Mutating a nanobody against the SUKH-4 immunity protein

The target is the SUKH-4 immunity protein: MGFDGEVWRVGAGEDSVGEIVIDEADFPWLSGRFTTGPGFAAVQDLFARELALLDEESWDEWESAYDEIRRHVSLSSPDGPVSEFLLHIEGDRAWFRWSDEPFEED

The starting nanobody, numbered sequentially along its chain, is: EVQLVESGGGVVQPGRSLRLSCAASGFTFGNDIMHWVRQAPGKGLEWIGNIWLPIYIDYNPSLKSLVTISRDDSTNTLYLQMNSLRAEDTAIYYCARSDWRSISEKYWGKGTLVTVSS

The two are predicted to dock like this:
């Protein structure tokens, strides 16, 4: 329960993509209300595409599309940047999982 | 209707291994997040790990060396492999499903009891 109400920040380089106010937790996944920043328009289509590929269960193509997000987007907790994350943004909601260590491969 | 049925529990001696199964019906795994959680007698819930898509697996760090989670989409079955079992691993083991777009919407199985005892 230590995450409720925390403000997590999404960035793209020096631009703010938006902020997430946490209101749901299902460890290690967190979810919250997403408010757009000035940098959102530049990455909006990347998030829309990755979700569409997941809806199609096109997982190989999804991984390729998601690599583009990894290259452009950062996620920061109130304590600072996190090293690994999987982040989804849809409308006024965002949900993600994160790790202080790199994700493991199969 | 969504159902999760765990199986494979029972009495097992310390040091042995055990594989638990979770048979899912009423949905396919797809993008949903599947979890293993346990509850020892008189204790709270302890998260073991989860799997999202076949390759994104998280483990409770204290259990990571002892457990392996996998899923088989062709049989719609989630697995928990446990090794080097100890008395403190005695617990009811649950599988659970979280909707990937509404992570607070969680469905629980009925649990399977594992007793580690000599």
């Amino acid at each position: 329960m230590g995450f409720d109400g925390e403000v997590w920040r999404v960035g793209a380089g020096e631009d703010s993509v938006g902020e997430i106010v946490i209101d749901e937790a299902d460890f290690p996944w967190l979810s919250g209300r997403f408010t757009t920043g000035p940098g959102f328009a530049a990455v909006q289509d990347l998030f829309a595409r990755e979700l569409a590929l997941l809806d199609e269960e096109s997982w190989d193509e999804w991984e390729s599309a998601y690599d583009e997000i990894r290259r452009h987007v950062s996620l920061s907790s109130p304590d600072g940047p996190v090293s690994e994350f999987l982040l989804h943004i849809e409308g006024d909601r965002a949900w993600f999982r994160w790790s202080d260590e790199p994700f493991e491969e199969d | 209707e969504v159902q999760l049925v765990e199986s494979g529990g029972g009495v097992v001696q310390p040091g042995r291994s055990l594989r638990l199964s979770c048979a899912a019906s009423g949905f396919t795994f797809g993008n949903d997040i599947m979890h293993w959680v346990r509850q020892a007698p008189g204790k709270g819930l302890e998260w073991i790990g989860n799997i999202w898509l076949p390759i994104y697996i998280d483990y409770n760090p204290s259990l990571k060396s002892l457990v392996t989670i996998s899923r088989d989409d062709s049989t719609n079955t989630l697995y928990l492999q446990m090794n080097s079992l100890r008395a403190e691993d005695t617990a009811i083991y649950y599988c659970a499903r979280s909707d990937w777009r509404s992570i607070s919407e969680k469905y629980w199985g009925k649990g399977t009891l594992v007793t580690v005892s000599s």

All structures and binding effects described here are computed predictions, and none has been measured.

1. What does Asn31→Asp + Tyr56→Arg + Ile57→Met + Arg101→Ala do to affinity? In the parent sequence, meaning the best design so far, Asn31 hydrogen-bonds to target Leu54 and Trp59, Tyr56 meets target Trp62, Glu63 and Leu86, Ile57 grazes target Arg97, and Arg101 pairs with target Asp55 and Glu90. Predicted affinity falls sharply. No reliable binding pose emerges, so contacts cannot tell us which mutation is responsible.

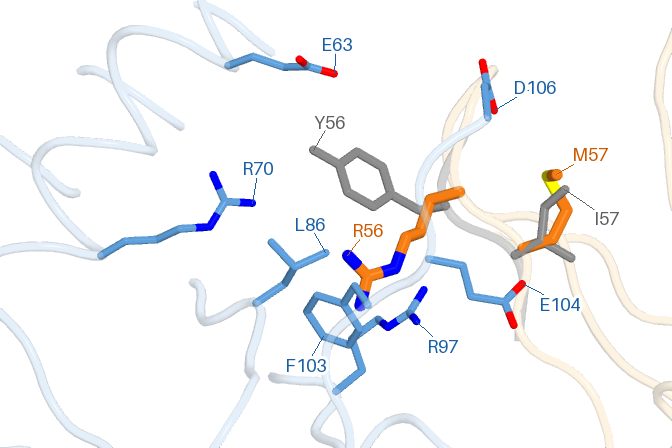
Tyr56→Arg and Ile57→Met laid onto the parent's pose near target Glu63, Leu86 and Arg97, with old side chains gray, new ones orange and target residues blue. The close-ups each come from a single predicted structure, whose polar contacts are dashed; the discussion ignores those that don't recur across predictions.

2. Should we expect Ser102→Arg to boost binding? This CDR3 serine has no lasting contact with the target. No, expect about the same binding, so the parent stays. The arginine forms a salt bridge with target Glu24, perhaps gaining only enough to pay for shedding water and fixing a flexible side chain.

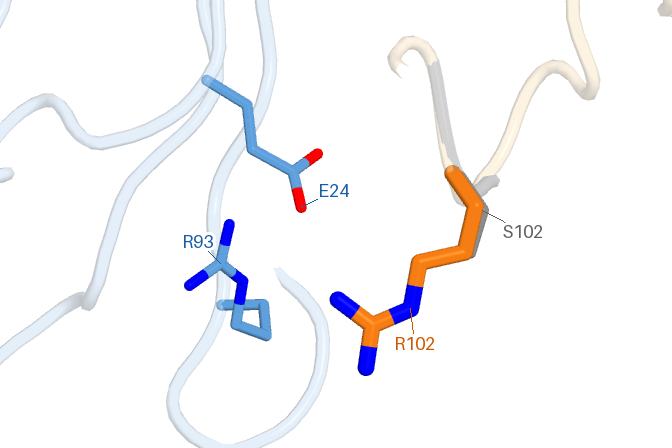
Ser102→Arg beside target Glu24 and Arg93.

3. Would Ile57→Val count as an affinity-maturing change? Ile57, in CDR2, only brushes target Arg97. No, predicted affinity stays roughly flat, and isoleucine is kept. Valine makes no stable contact, suggesting that the deleted methyl group contributes little.

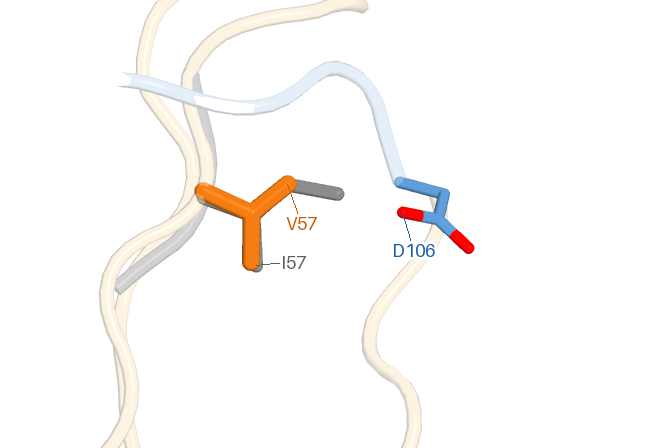
Ile57→Val with target Asp106.

4. Is Trp52→Phe + Ser104→Thr likely to strengthen binding? Trp52 in CDR2 nestles among target Trp29, Leu54, Trp62, Leu86 and His88, while Ser104 in CDR3 hydrogen-bonds to target Glu24. No, the pair is predicted to weaken it. Phenylalanine no longer reaches target Trp62 or His88, and threonine touches Glu24 without the hydrogen bond. An underfilled pocket is a plausible cause, though neither mutation is tested alone.

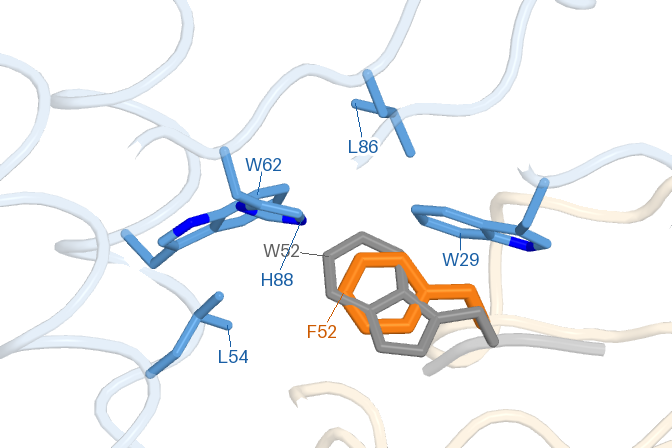
Trp52→Phe among target Trp29, Leu54, Trp62, Leu86 and His88.

5. What happens to affinity with Asn31→Ser + His35→Ser + Asn50→Leu + Ser98→Tyr? Asn31 bonds to target Leu54 and Trp59, His35 and Ser98 hydrogen-bond to target Asp26, and Asn50 skims target Phe27, Pro28 and Trp29. Predicted affinity drops steeply. The variant cannot be placed with confidence, so disrupted hydrogen bonding is only a guess at the cause.

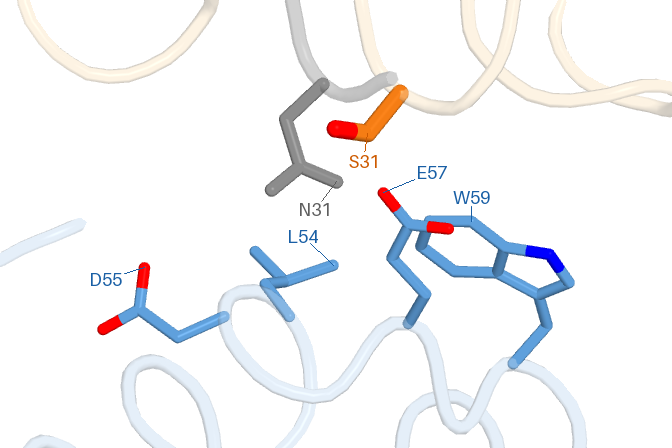
Asn31→Ser near target Leu54, Asp55, Glu57 and Trp59.

6. Should we expect a boost from Pro54→Ser + Trp100→Tyr? Pro54 in CDR2 rests on target Trp59, and Trp100 in CDR3 lies against target Leu51, Leu54 and Trp95. No, expect a decline. Tyrosine keeps those neighbors and adds a hydrogen bond to target Asp55, while serine leaves Trp59. Losing proline's rigidity may loosen CDR2, but the two effects are not separated.

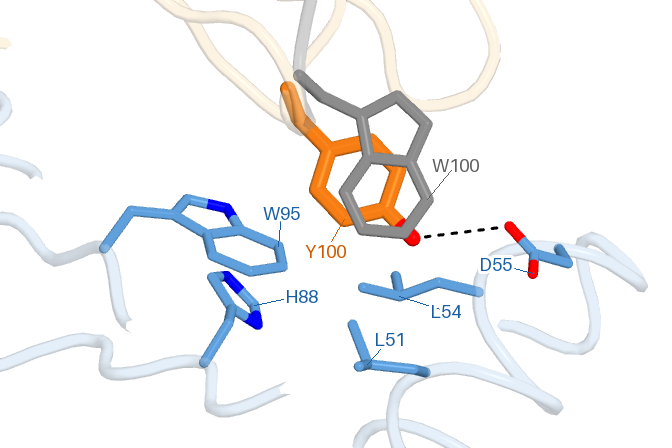
Trp100→Tyr with target Leu51, Leu54, Asp55 and Trp95.

7. Would Arg101→Lys mature affinity? This CDR3 arginine lies on target Trp95 and forms salt bridges with target Asp55 and Glu90. No, it erodes predicted affinity. Lysine holds Glu90 and Trp95 but loses Asp55. The charge is unchanged, so arginine's broad guanidinium group probably matters for spanning both acids.

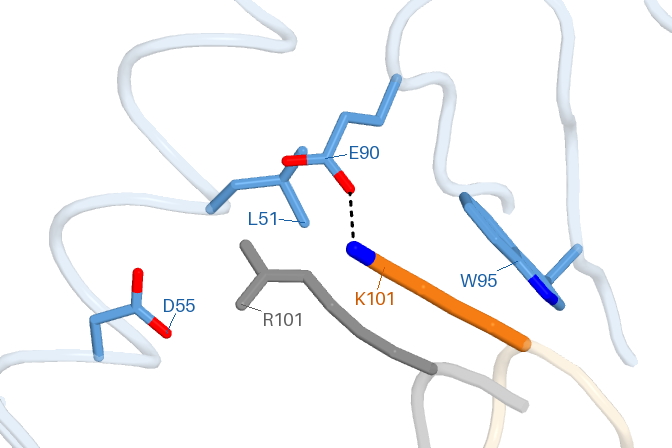
Arg101→Lys with target Asp55, Glu90 and Trp95.

8. Is Asn31→Leu likely to tighten binding? This CDR1 asparagine hydrogen-bonds to target Trp59 and the backbone of target Leu54. No, weaker binding is predicted. Leucine touches both residues but bonds to neither, and binder Tyr56 loses its hydrogen bond to target Glu63. Leucine's greasy surface apparently fails to compensate.

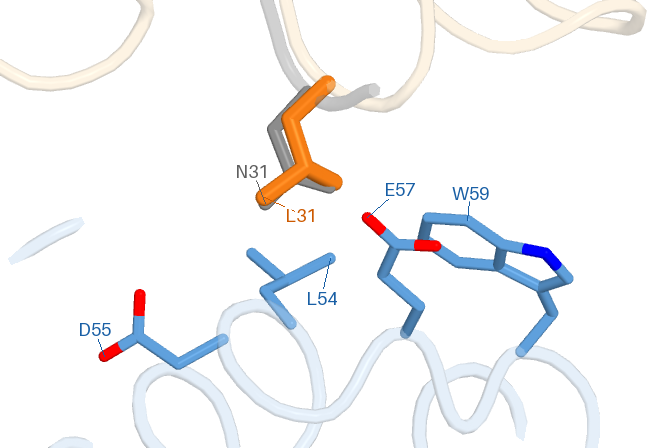
Asn31→Leu beside target Leu54 and Trp59.

9. What does Phe29→Leu + Asn31→Pro + Trp100→Tyr + Lys106→Tyr do to affinity? Phe29 has no steady partner, Asn31 bonds to target Leu54 and Trp59, Trp100 covers target Leu51, Leu54 and Trp95, and Lys106 in CDR3 pairs with target Asp26. Predicted affinity rises, and this becomes the parent sequence. Pro31 rests on target Leu54, Tyr100 adds a hydrogen bond to target Asp55, and Tyr106 makes one to Asp26, while Leu29 stays out of contact. Binder Thr28 and Asn50 also gain hydrogen bonds, as His35 and Ser98 lose theirs. Proline may stiffen CDR1, and tyrosines suit sites mixing nonpolar and acidic groups, but no single mutation can take the credit.

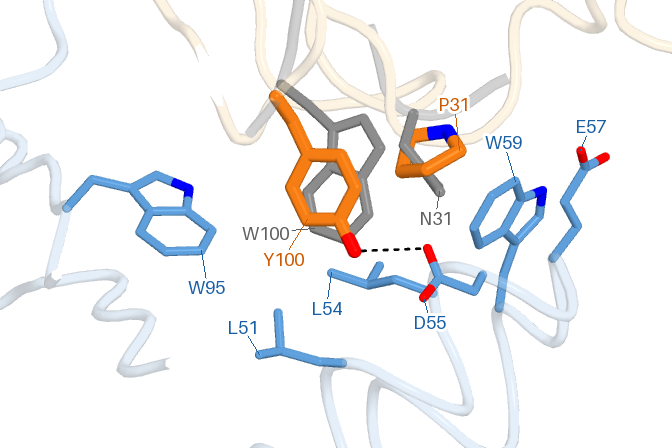
Trp100→Tyr and Asn31→Pro with target Leu54, Asp55, Trp59 and Trp95.

10. Should we expect Ile33→Leu + Asn50→His to improve binding? Ile33 in CDR1 touches target Trp29, and Asn50 in CDR2 hydrogen-bonds to the backbone of target Phe27. No, expect a large decline. Leucine still meets Trp29, while histidine trades the backbone bond for contact with target Pro28 and a bond to Trp29. That trade may be a poor one, or the new shapes may crowd the site.

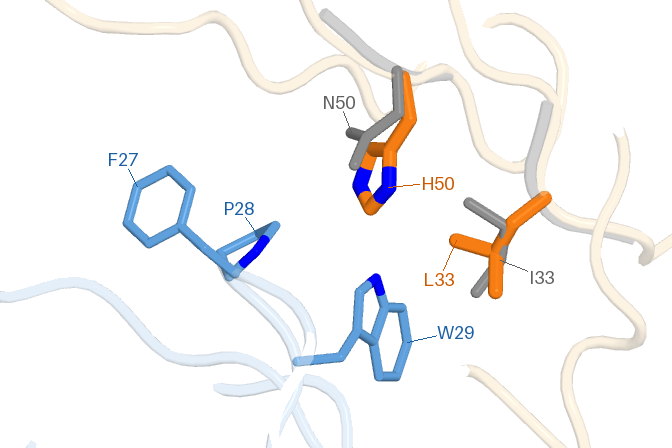
Asn50→His and Ile33→Leu beside target Phe27, Pro28 and Trp29.

11. Would Ile55→Thr + Ser104→Gly be affinity-maturing? Ile55 in CDR2 grazes target Glu63, and Ser104 hydrogen-bonds to target Glu24. Yes, predicted affinity improves, and both mutations join the parent sequence. Thr55 remains marginal, Gly104 makes a backbone hydrogen bond to target Asp26, and binder Tyr56 reaches target Phe103. Glycine's flexibility may let CDR3 settle better, though a more polar residue at 55 could also help.

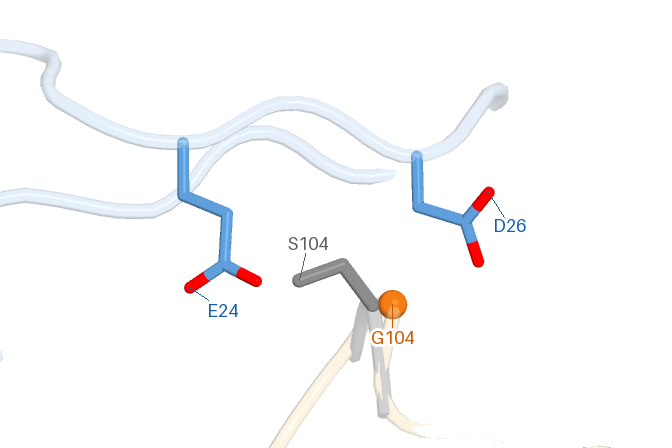
Ser104→Gly with target Glu24 and Asp26.

12. Is Gly104→Asp likely to strengthen binding? The glycine's backbone bonds to target Asp26. No, binding is predicted to be far weaker. Aspartate makes its backbone bond to target Glu24 instead, bringing two negative charges together, and binder Tyr100 loses its packing against target Leu51 and Trp95. Repulsion probably displaces the loop.

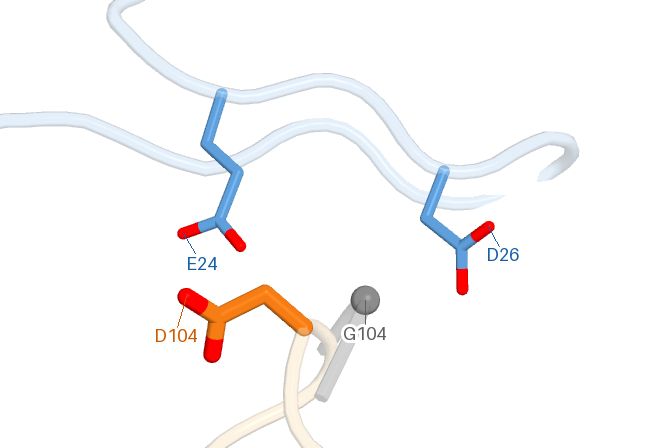
Gly104→Asp with target Glu24 and Asp26.

13. What does Ser98→Thr do to affinity? In the current parent, this CDR3 serine has no persistent target contact. Predicted affinity goes up, and the mutation is carried forward. Threonine only brushes target Asp26. Elsewhere, binder Ile103 gains target Trp95, and binder Tyr56 shifts from target Trp62 and Glu63 to Arg97. The branched side chain may shape the loop, but its own contacts do not explain the gain.

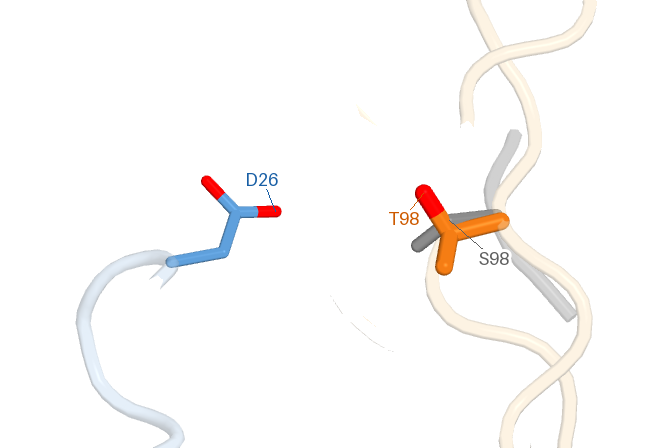
Ser98→Thr near target Asp26.

14. Should we expect Leu53→Ile + Tyr56→Asp to boost binding? In CDR2, Leu53 sits against target Leu54, Trp59 and Trp62, and Tyr56 against target Leu86, Arg97 and Phe103. No, expect a steep decline. Isoleucine loses target Leu54, and aspartate offers only a salt bridge to Arg97. The new charge pair seems a poor substitute for the lost nonpolar contact.

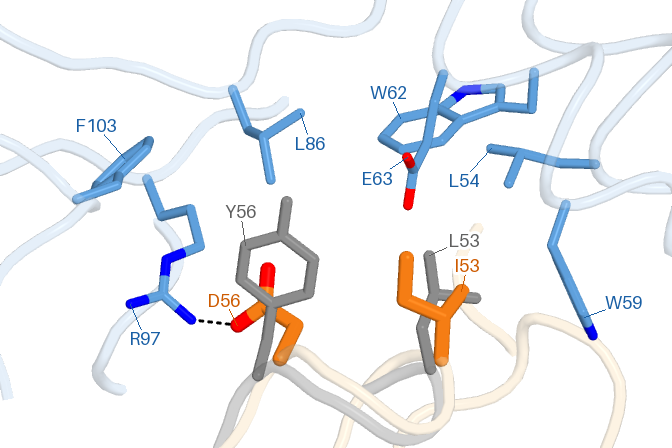
Tyr56→Asp and Leu53→Ile with target Leu54, Trp59, Trp62, Leu86 and Arg97.

15. Would Asn50→Leu + Tyr106→Phe mature affinity? Asn50 hydrogen-bonds to the backbone of target Phe27, and Tyr106 to target Asp26. No, predicted affinity erodes badly. Leucine touches target Pro28 and phenylalanine stays on Asp26, but both hydrogen bonds vanish, and binder Trp52 loses target Trp29. Leaving the target's polar groups without partners is the likely cost.

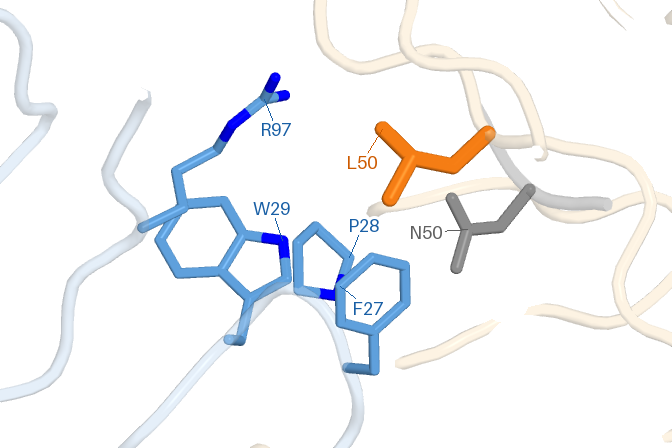
Asn50→Leu near target Phe27, Pro28 and Trp29.

16. Is Ile103→Tyr likely to tighten binding? This CDR3 isoleucine fits against target Trp29, Ser31 and Trp95. No, much weaker binding is predicted. Tyrosine adds a hydrogen bond to Trp95 but loses Trp29, and distant contacts shift too. The long, flat ring probably fits poorly where a compact side chain sits well.

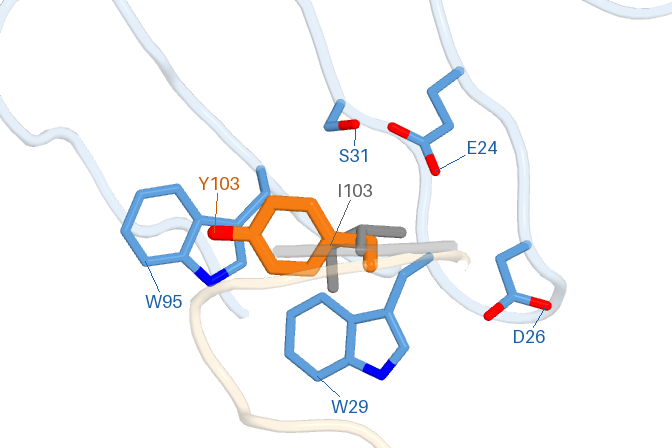
Ile103→Tyr among target Trp29, Ser31 and Trp95.

17. How does Leu53→Met + Tyr106→Arg affect affinity? Leu53 contacts target Leu54, Trp59 and Trp62, and Tyr106 bonds to target Asp26. Predicted affinity falls a long way. Arginine forms a salt bridge with Asp26, but methionine loses target Leu54, and binder Asn50 loses its bond to target Phe27. Either flexible replacement could be spoiling the fit.

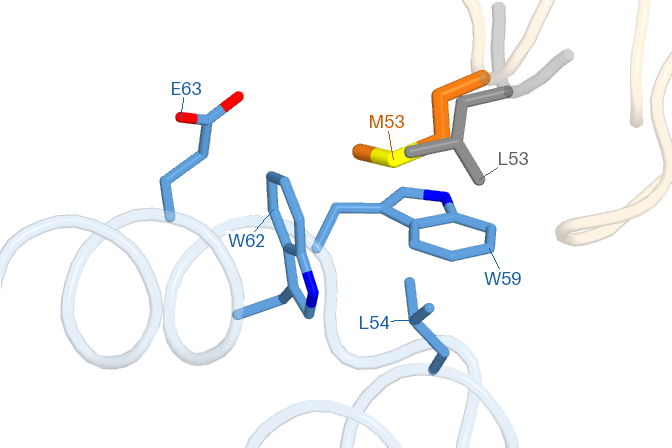
Leu53→Met with target Leu54, Trp59 and Trp62.

18. Should we expect a boost from Asp58→Trp? This CDR2 aspartate lies against target Phe27 and Pro28 and forms a salt bridge with target Arg97. No, expect a large drop. Tryptophan keeps Phe27 and Pro28 but gives up the bridge, and binder Tyr56 also leaves Arg97. Lost charge and added bulk may both contribute.

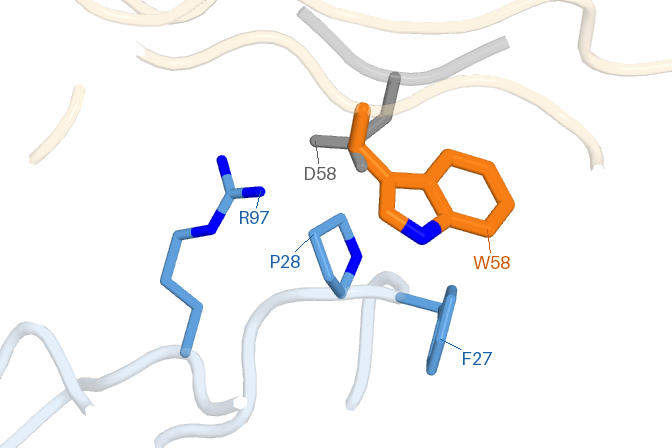
Asp58→Trp beside target Phe27, Pro28 and Arg97.

The best design is the one from step 13, carrying Phe29→Leu + Asn31→Pro + Ile55→Thr + Ser98→Thr + Trp100→Tyr + Ser104→Gly + Lys106→Tyr. It is predicted to bind far better than the starting nanobody, and its interface is modelled with confidence.

Its sequence is: EVQLVESGGGVVQPGRSLRLSCAASGFTLGPDIMHWVRQAPGKGLEWIGNIWLPTYIDYNPSLKSLVTISRDDSTNTLYLQMNSLRAEDTAIYYCARTDYRSIGEYYWGKGTLVTVSS

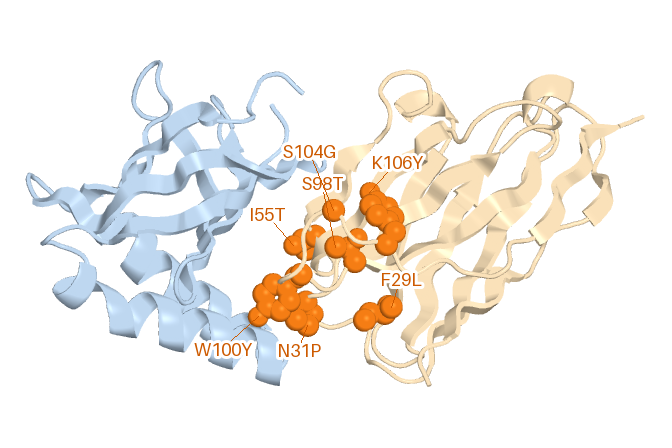
The final complex, with the target pale blue, the binder pale orange and side chains that differ from the start as orange spheres.

What does this target want from a binder? The predictions favor a hydrophobic CDR2, with Trp52, Leu53 and Tyr56 covering the surface around target Trp29, Leu54, Trp59, Trp62 and Leu86. Beside it they favor specific polar partners: binder Asn50 for the backbone of target Phe27, and binder Asp58 for target Arg97.

In CDR3, they favor arginine at 101 to span target Asp55 and Glu90, a compact aliphatic side chain at 103, and threonine at 98. Tyrosines at 100 and 106 offer both a ring and a hydrogen bond to target acids. Like Pro31 and Gly104, they arrive alongside other mutations, so their individual worth is less certain.

The predictions argue against an acid at binder position 104 near target Glu24, against bulky rings at 58 or 103, and against combinations that shrink the CDR2 aromatics or strip the hydrogen bonds at 50 and 106. A new salt bridge is no guarantee of better predicted binding, and preserving the surrounding fit appears to matter more.